# Reshaping a nanobody against a Sulfurimonas DUF255 protein

The target is a DUF255 domain-containing protein from Sulfurimonas, possibly a single domain of it: MKFLLSIVMLIATLSANFNWPSDYEAALSQAKAQKKDVYLFLGSEYCKYCEKFENEILSREDVLKKLKKKYVLIYLSRDIDDIPSHLETKPVPRHYFLNYKGEIIYTTIGYRSFEGFNELLNEVDEAKKD

The binder is a nanobody (VHH) with this starting sequence: QVQLVESGGGSVQAGGSLRLSCAASGNISSFFLMGWFRQAPGKEREGVAALITGDGPTYYADSVKGRFTVSLDNAKNTVYLQMNSLKPEDTALYYCAASFDFRANKPFKEEFYQYWGQGTQVTVSA

The two are predicted to dock like this:
Amino acid sequence: MKFLLSIVMLIATLSANFNWPSDYEAALSQAKAQKKDVYLFLGSEYCKYCEKFENEILSREDVLKKLKKKYVLIYLSRDIDDIPSHLETKPVPRHYFLNYKGEIIYTTIGYRSFEGFNELLNEVDEAKKD
Amino acid sequence: QVQLVESGGGSVQAGGSLRLSCAASGNISSFFLMGWFRQAPGKEREGVAALITGDGPTYYADSVKGRFTVSLDNAKNTVYLQMNSLKPEDTALYYCAASFDFRANKPFKEEFYQYWGQGTQVTVSA
């Protein structure tokens, strides 16, 4: 019993990643309920720039706090998860900003530095004023 | 380096039809957005039609809605513009363009298109 609890907690800490949800329909429902949009990060199990972005940027508490103010967060791996057909692309890492209906507000590809990701969020804020 | 090559332009009388083709050297399903633009003599280049790849939505300029149809054939790695009920004001150099990005409400913002063809001429006589 105590050993199993320790293993579960150790697995959670050993994950060392942001451990985002991967249920697309649940993310849309939550966004609707909270009157937020959705940030969907699309990655791959064999994508070093995806892993870099996850570990260096999406792991940061200040980034997470900023994102969660406006977005329900979701991660999908094209190797593991079912990807909605209108979001399928070849190039990863990919950033999707969706409304609660799953309609694309903004999308772009590529690794982003901390400064680059903040610039992207500002561009998305401008796109929402359309 | 991705290359886009347009074909199918030509001369036609008003009321006629043409189909433009845009062949890509790379896999077009890896782009997010494919667009058709046109530039008439003495005018700014303007968006005509756009398509989100992967069975996504299409977008049209108001001036061509109901007359033009954009489509994609993944097997042929080619995007098409079917132009029906052509008018003299459709006379222009037509460009194919591709983007990895998309911004809602601005499917024709040229800054978002990274790759451009050299264009194919369409001439519609009265």
């Amino acid at each position: 019993m105590k050993f199993l609890l320790s293993i579960v907690m150790l697995i959670a800490t050993l994950s060392a990643n942001f451990n985002w949800p991967s249920d697309y329909e649940a993310a849309l429902s939550q966004a609707k309920a909270q009157k937020k949009d959705v940030y969907l990060f699309l990655g791959s199990e064999y994508c070093k720039y995806c892993e870099k972005f996850e570990n260096e940027i999406l792991s940061r508490e200040d980034v997470l706090k900023k994102l969660k103010k406006k977005y329900v967060l979701i991660y999908l791996s094209r190797d593991i998860d079912d990807i909605p057909s209108h979001l399928e692309t070849k190039p990863v890492p990919r950033h999707y900003f969706l409304n609660y209906k799953g309609e694309i507000i903004y999308t772009t590809i590529g690794y982003r530095s901390f400064e680059g990701f903040n610039e992207l969020l500002n561009e998305v804020d401008e796109a929402k004023k359309d | 380096q991705v290359q886009l090559v347009e074909s199918g332009g030509g001369s036609v009388q008003a009321g006629g039809s043409l189909r433009l083709s845009c062949a890509a050297s790379g896999n077009i399903s890896s782009f997010f957005l494919m667009g058709w633009f046109r530039q008439a003599p003495g005018k700014e280049r303007e968006g005509v039609a756009a398509l989100i790849t992967g069975d996504g939505p299409t977008y049209y300029a108001d001036s061509v809605k109901g007359r033009f149809t954009v489509s994609l054939d993944n097997a042929k790695n080619t995007v098409y513009l079917q132009m029906n009920s052509l008018k003299p004001e459709d006379t222009a150099l037509y460009y194919c363009a591709a983007s990895f990005d998309f911004r809602a409400n601005k499917p024709f913002k040229e800054e978002f298109y990274q790759y451009w063809g050299q264009g194919t001429q369409v001439t519609v006589s009265a």

The site spans target strands (Arg94, Tyr96 and Ile105 to Ile109), loops (Ser85 to Pro91, Ile104 and Asp130) and helical Glu126 and Ala127. The binder's CDR3 hydrogen-bonds to the strand backbone at target Ile105 and Thr107, while Phe32 of CDR1 rests against target Thr89, Tyr96, Ile104 and Thr107. Numbering runs sequentially along each chain, not by an antibody scheme.

Every structure and outcome here is a computed prediction rather than a laboratory measurement. Each design makes substitutions in the best binder so far, called the reference, and is compared with it.

## 1. p.Ser30Asp + p.Phe100Tyr

Predicted binding is much weaker. In the reference, Ser30 of CDR1 grazes target Lys90 and Pro91, while Phe100 of CDR3 lies against target Pro91 and Ile109 and makes a backbone hydrogen bond to target Arg94. The variant has no reliable modelled pose, so contacts cannot explain why an added carboxylate and hydroxyl fare so poorly together.

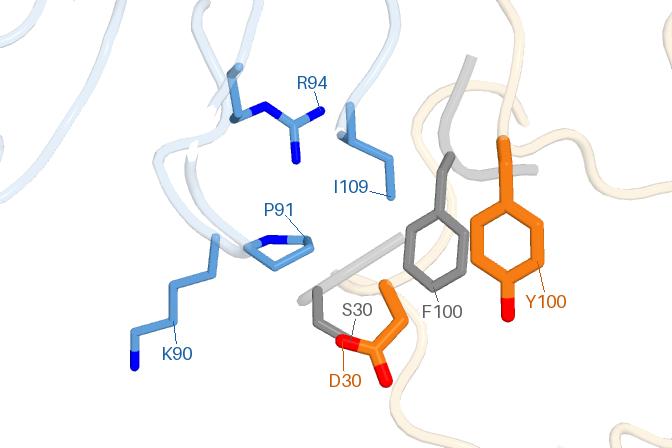
Substitutions p.Ser30Asp + p.Phe100Tyr near target Lys90, Pro91, Arg94 and Ile109, with old side chains gray, new ones orange and target residues blue. Dashes in these pictures mark polar contacts in a single prediction; the description keeps to bonds found in a majority of the models.

## 2. p.Ser30Asp + p.Asp101Asn

Predicted affinity is essentially unchanged, and the starting design remains the reference. Asp30 sits more closely against target Lys90 and Pro91 than serine does. In CDR3, Asn101 preserves the aspartate's packing and hydrogen bond with target Thr108, suggesting that this contact needs no negative charge.

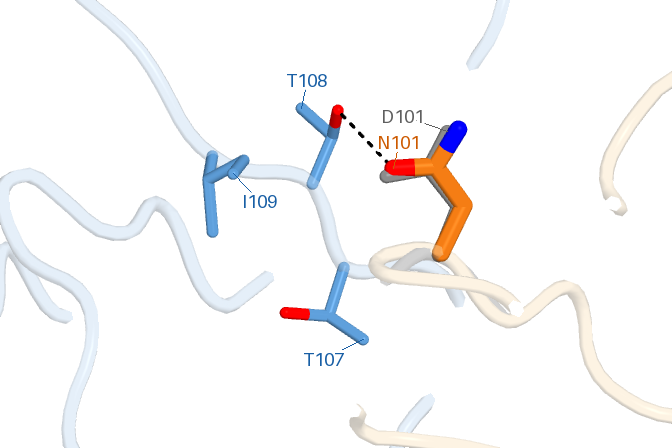
Substitution p.Asp101Asn beside target Thr107, Thr108 and Ile109.

## 3. p.Phe102Lys

This single substitution is expected to reduce affinity sharply. Phe102 of CDR3 packs against target Ile104 and pairs its backbone with target Thr107, but with lysine no dependable pose emerges. A flexible, charged side chain probably cannot replace the hydrophobic ring beside that backbone pairing.

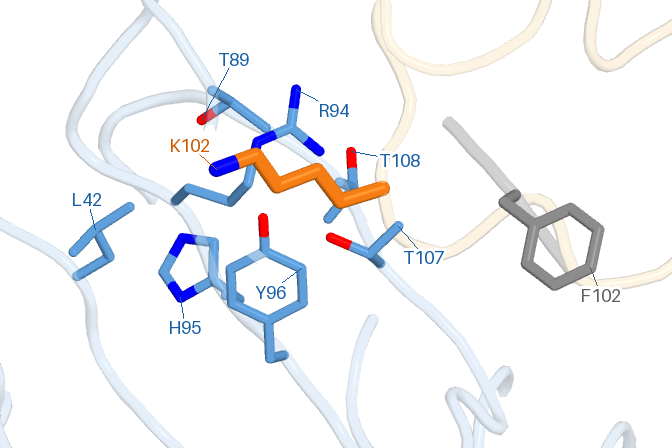
The p.Phe102Lys variant superimposed on the reference pose, near target Arg94, Tyr96 and Thr107.

## 4. p.Phe32Ser + p.Phe102Leu

The design is expected to be a weaker binder. Leu102 retains the contacts with target Ile104 and Thr107, but Ser32 exchanges the ring's broad packing for a hydrogen bond to target Arg94. Binder Arg103 also loses target Ala127 and its salt bridge to target Asp130. New hydrogen bonds from binder Ser29 and Asn105 apparently do not compensate, though neither substitution is isolated.

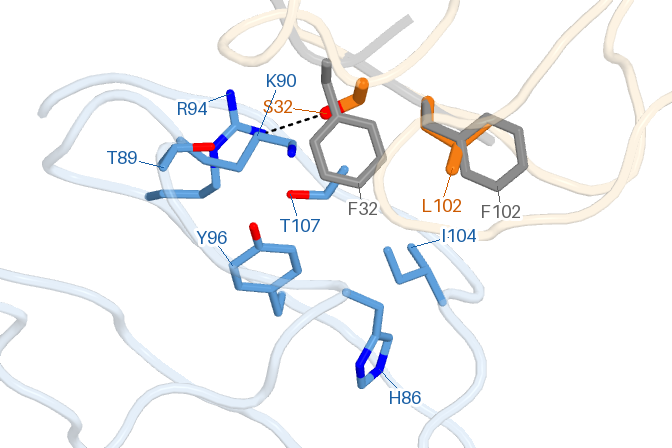
Substitutions p.Phe32Ser + p.Phe102Leu among target Thr89, Arg94, Tyr96, Ile104 and Thr107.

## 5. p.Phe102Trp + p.Lys106Tyr

Predicted affinity falls steeply, and no convincing pose remains. Tryptophan may be too bulky for the place Phe102 occupies beside target Ile104. Tyrosine, meanwhile, removes the positive charge that CDR3's Lys106 holds against target Asp130. Either could be responsible.

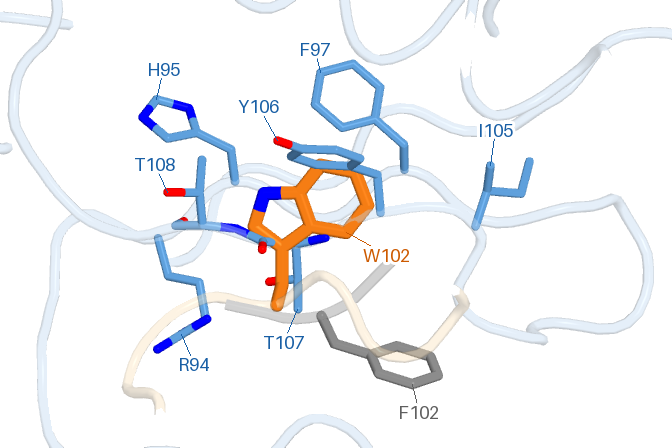
Substitution p.Phe102Trp overlaid on the reference pose, with target Arg94, His95, Phe97 and Ile105 to Thr108.

## 6. p.Phe32Arg + p.Gly54Tyr

Here predicted binding is far weaker, with the complex left uncertain. Arginine puts a charge on Phe32's largely hydrophobic footing, near the likewise positive target Arg94. Tyrosine adds a large ring in CDR2, where Gly54 has no consistent target contact. Repulsion and crowding are both plausible.

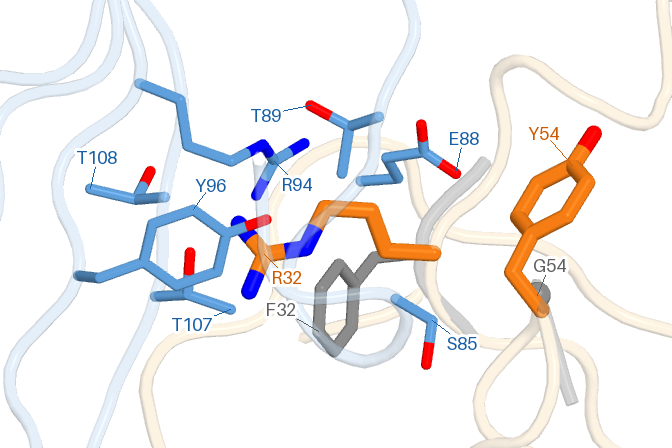
Substitutions p.Phe32Arg + p.Gly54Tyr placed on the reference pose, near target Ser85, Glu88, Thr89, Arg94 and Tyr96.

## 7. p.Phe100Tyr + p.Asp101Thr

The pair is expected to enhance affinity, and this design becomes the reference. Tyr100 reproduces phenylalanine's contacts with target Pro91, Ile109 and Arg94. Thr101 keeps the hydrogen bond and packing at target Thr108 and additionally reaches target Tyr106. Threonine's combination of hydroxyl and methyl may suit this partly polar surface, although the gain belongs to the pair. Tyr100, also present in design 1, is evidently acceptable in this setting.

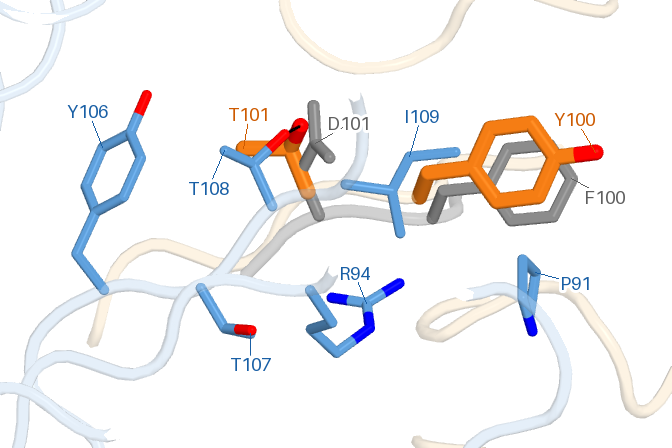
Substitutions p.Phe100Tyr + p.Asp101Thr with target Pro91, Arg94 and Tyr106 to Ile109.

## 8. p.Ser30Pro + p.Lys106Tyr

A large fall in affinity is predicted, and the pose cannot be trusted. In the new reference, Ser30 rests on target Lys90 and Pro91, while Lys106 only brushes target Asp130. Proline may constrain CDR1 unfavorably. Tyr106 in the binder also accompanies the loss in design 5, which makes it suspect without proving it the cause.

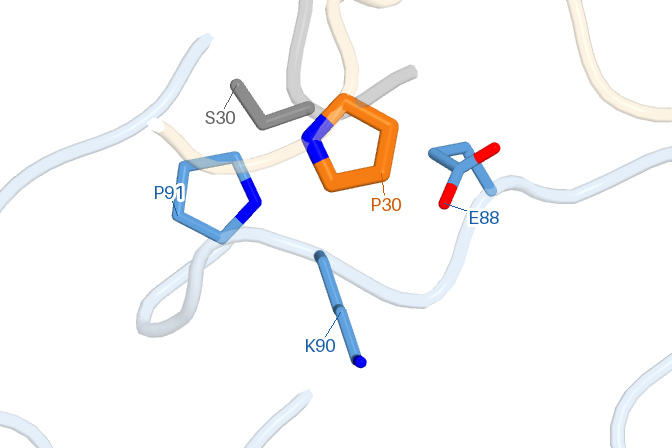
Substitution p.Ser30Pro near target Glu88, Lys90 and Pro91.

## 9. p.Phe32Met + p.Arg103Lys

Although both substitutions are conservative, predicted binding is much weaker. Met32 keeps target Tyr96 and Thr107 and gains Lys90, but loses the ring's contacts with Arg94 and Ile104. In CDR3, Lys103 still lies on target Tyr106 and Ala127, yet its salt bridge goes to Glu123 instead of Asp130. Among other shifts, binder Phe112 leaves target Tyr106. Preserving hydrophobicity and charge seems insufficient when shape changes.

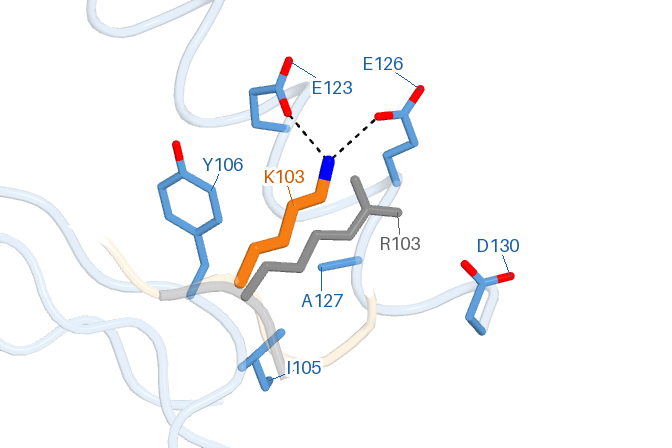
Substitution p.Arg103Lys with target Tyr106, Glu123, Ala127 and Asp130.

## 10. p.Gly54Val

Predicted affinity rises, and Val54 joins Tyr100 and Thr101 in the reference. Where glycine offers no lasting contact, valine packs against target His86 and Glu88. Binder Asn105 also gains contact with target Asp130, while binder Ser30 loses target Lys90. The compact, branched side chain probably fills vacant space between CDR2 and the target loop.

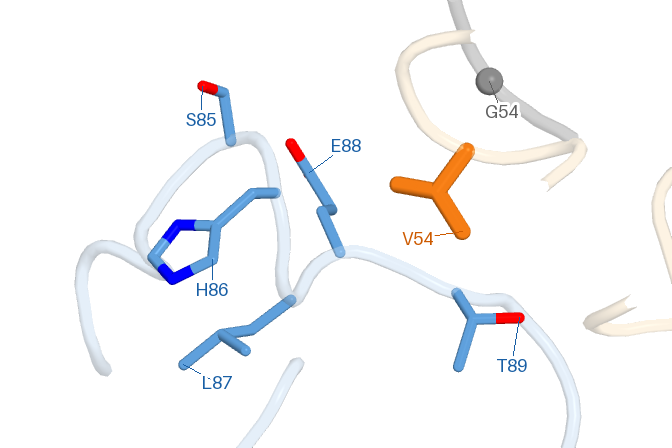
Substitution p.Gly54Val beside the target stretch from Ser85 to Thr89.

## 11. p.Thr101Asn

This substitution is expected to reduce affinity. Asparagine maintains the hydrogen bond and packing with target Thr108 but loses threonine's contact with target Tyr106. Because nothing else is substituted, the comparison supports a contribution from threonine itself, probably through that extra packing. It also fits design 2, where asparagine offers no evident advantage over aspartate.

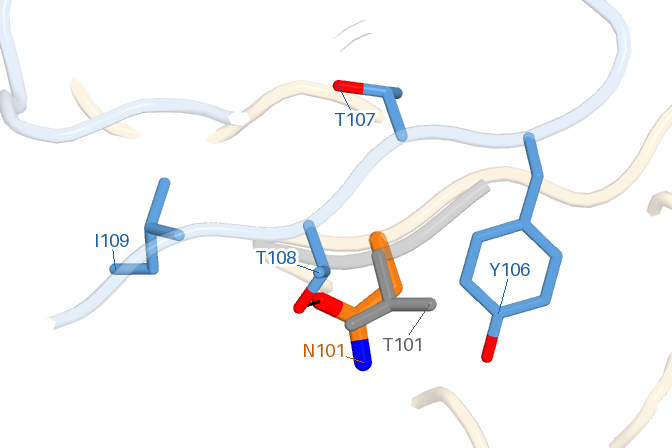
Substitution p.Thr101Asn against target Tyr106 to Ile109.

## 12. p.Asp55Asn + p.Arg103Tyr

The design is expected to be a far weaker binder. In CDR2, Asn55 gives up the aspartate's contact with target His86 and merely skims Ser85. Tyr103 keeps target Tyr106 and Ala127, but its backbone partner shifts from Glu126 to Ala127, and a neutral hydrogen bond replaces the salt bridge to Asp130. Losing that ion pair may be costly, though the effect of Asn55 cannot be separated.

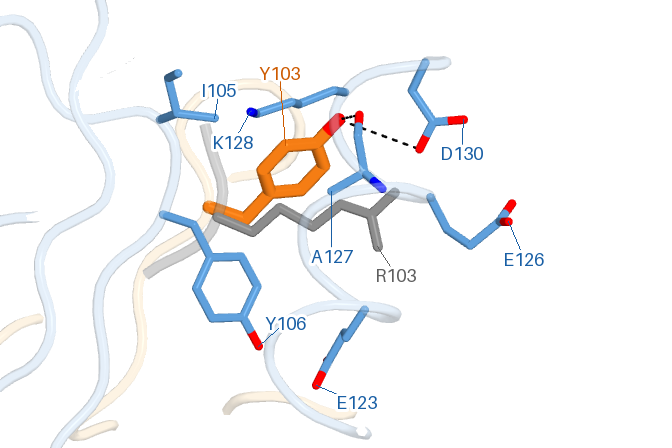
Substitution p.Arg103Tyr near target Tyr106, Glu126, Ala127 and Asp130.

## 13. p.Met34Val + p.Phe112Glu

Predicted binding stays about level, so the reference is retained. Neither residue at CDR1 position 34 steadily touches the target. In CDR3, Glu112 abandons the ring's packing on target Tyr106 and approaches the like charge of target Glu123. This looks unfavorable, and the contacts do not clearly explain the tolerance, although binder Val54 gains target Thr89. Position 112 may simply be peripheral.

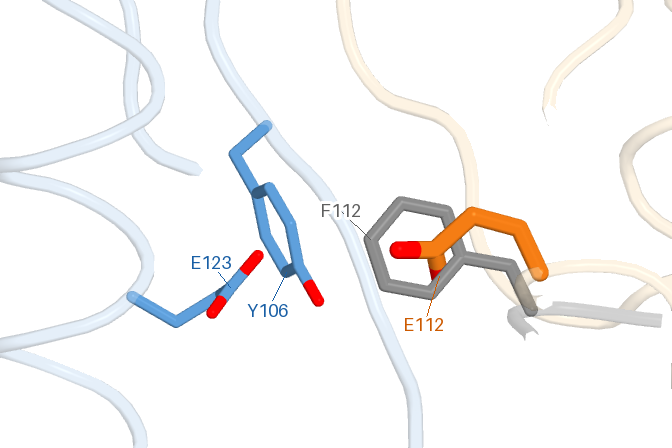
Substitution p.Phe112Glu near target Tyr106 and Glu123.

## 14. p.Val54Ala + p.Thr101Glu

Predicted affinity falls markedly. The smaller Ala54 still reaches target His86 but no longer Glu88. Glu101 holds on to target Thr108, hydrogen bond included, but misses target Tyr106, which binder Phe112 also leaves. Both substitutions remove packing associated with earlier gains, so both may contribute.

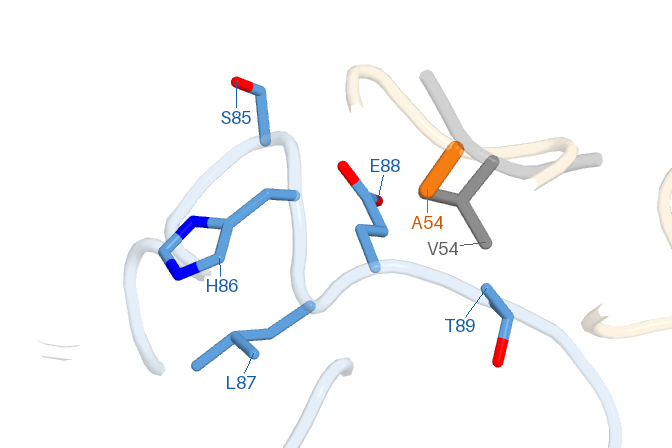
Substitution p.Val54Ala beside target Ser85 to Thr89.

## 15. p.Phe32Tyr + p.Asn105Gln

Predicted binding is weaker. Tyr32 hydrogen-bonds to the backbone of target His86 and packs on Thr89, Ile104 and Thr107, but loses Arg94 and Tyr96. In CDR3, Gln105 touches target Asp130 just as asparagine does. The hydroxyl may draw the ring from its preferred seat, a cost apparently not repaid by binder Asp55's new hydrogen bond to target Ser85. Glutamine's share remains unknown.

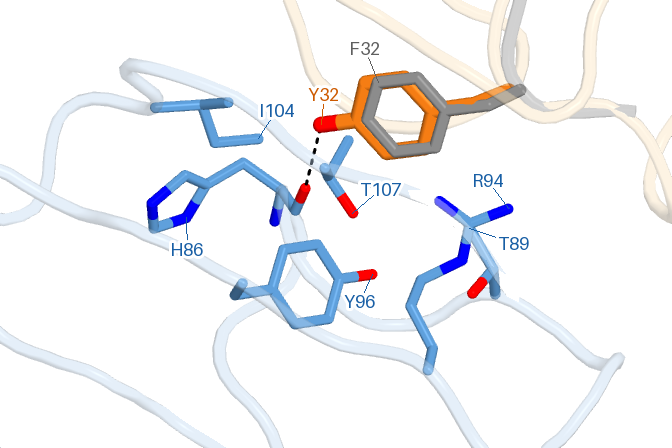
Substitution p.Phe32Tyr among target His86, Thr89, Arg94, Tyr96, Ile104 and Thr107.

## 16. p.Ser29His + p.Phe102Lys

These substitutions are expected to reduce affinity severely, and they yield no credible pose. Ser29 of CDR1 has only a glancing contact with target Thr89, whereas Phe102 engages target Ile104 and Thr107. Lys102 alone produces a similar loss in design 3, so it is the likelier cause, and little can be concluded about His29.

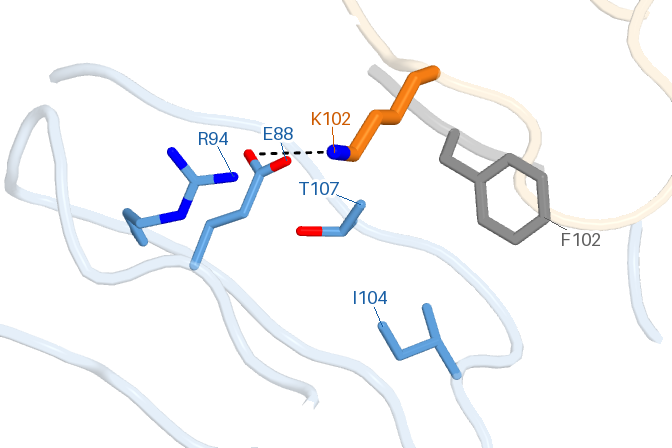
Substitution p.Phe102Lys near target Glu88, Arg94, Ile104 and Thr107.

## 17. p.Ser30Asp + p.Phe112Ile

Predicted binding is stronger, and both substitutions enter the reference. Asp30 settles against target Pro91, where serine only skirts Thr89 and Pro91. Ile112 makes lighter contact with target Tyr106 than phenylalanine does. Aspartate might benefit from nearby target Lys90, but no salt bridge is modelled and neither substitution is isolated. Asp30 and Tyr100 now coexist despite the loss in design 1, showing how much the surrounding sequence matters.

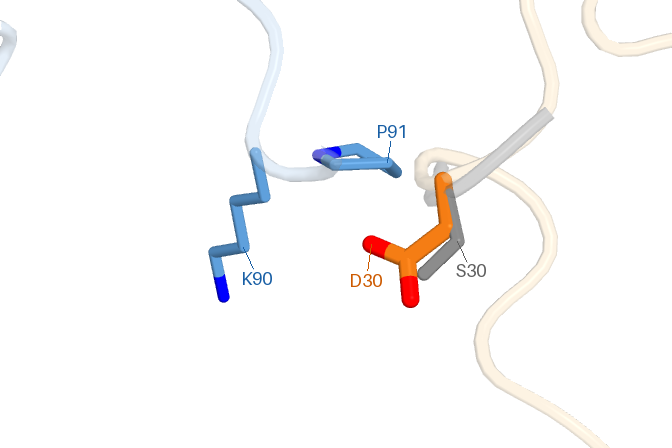
Substitution p.Ser30Asp beside target Lys90 and Pro91.

## The resulting nanobody

Design 17 is the best overall, with this sequence: QVQLVESGGGSVQAGGSLRLSCAASGNISDFFLMGWFRQAPGKEREGVAALITVDGPTYYADSVKGRFTVSLDNAKNTVYLQMNSLKPEDTALYYCAASYTFRANKPFKEEIYQYWGQGTQVTVSA

It carries p.Ser30Asp + p.Gly54Val + p.Phe100Tyr + p.Asp101Thr + p.Phe112Ile. Its interface is modelled with confidence, and its predicted binding is much stronger than that of the starting design.

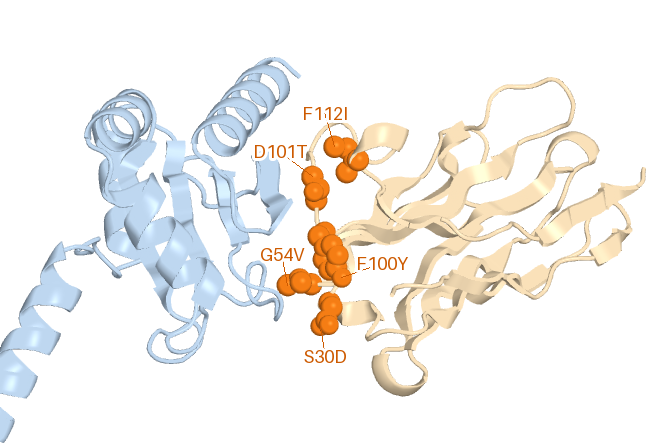
The complete final complex, with the target pale blue, the binder pale orange and side chains that differ from the start as orange spheres.

## What this target wants from a binder

The predictions favor a CDR3 that pairs with the target strand, using the backbones of binder Phe102 and Ala104 against target Thr107 and Ile105. Around this pairing they favor binder phenylalanines at 32 and 102, both touching target Ile104, and an aromatic ring at 100 over target Pro91 and Ile109. Threonine suits binder position 101, joining a hydrogen bond to target Thr108 with packing on target Tyr106. Arginine at binder position 103 supplies the salt bridge to target Asp130, with binder Asn105 and Lys106 alongside.

Against the target loop, the preferred arrangement is a compact hydrophobic valine at binder position 54, covering target His86, Glu88 and Thr89, with binder Asp55 beside it. Aspartate at binder position 30 depends on context, while 34 and 112 appear more permissive.

The clearest substitutions to avoid are lysine at 102 and asparagine in place of Thr101, each tested alone. Every design replacing binder Phe32, Arg103 or Lys106 also has weaker predicted binding, though always alongside another substitution. Overall, the predictions favor preserving the rings and the salt bridge while adding close packing through small, branched side chains.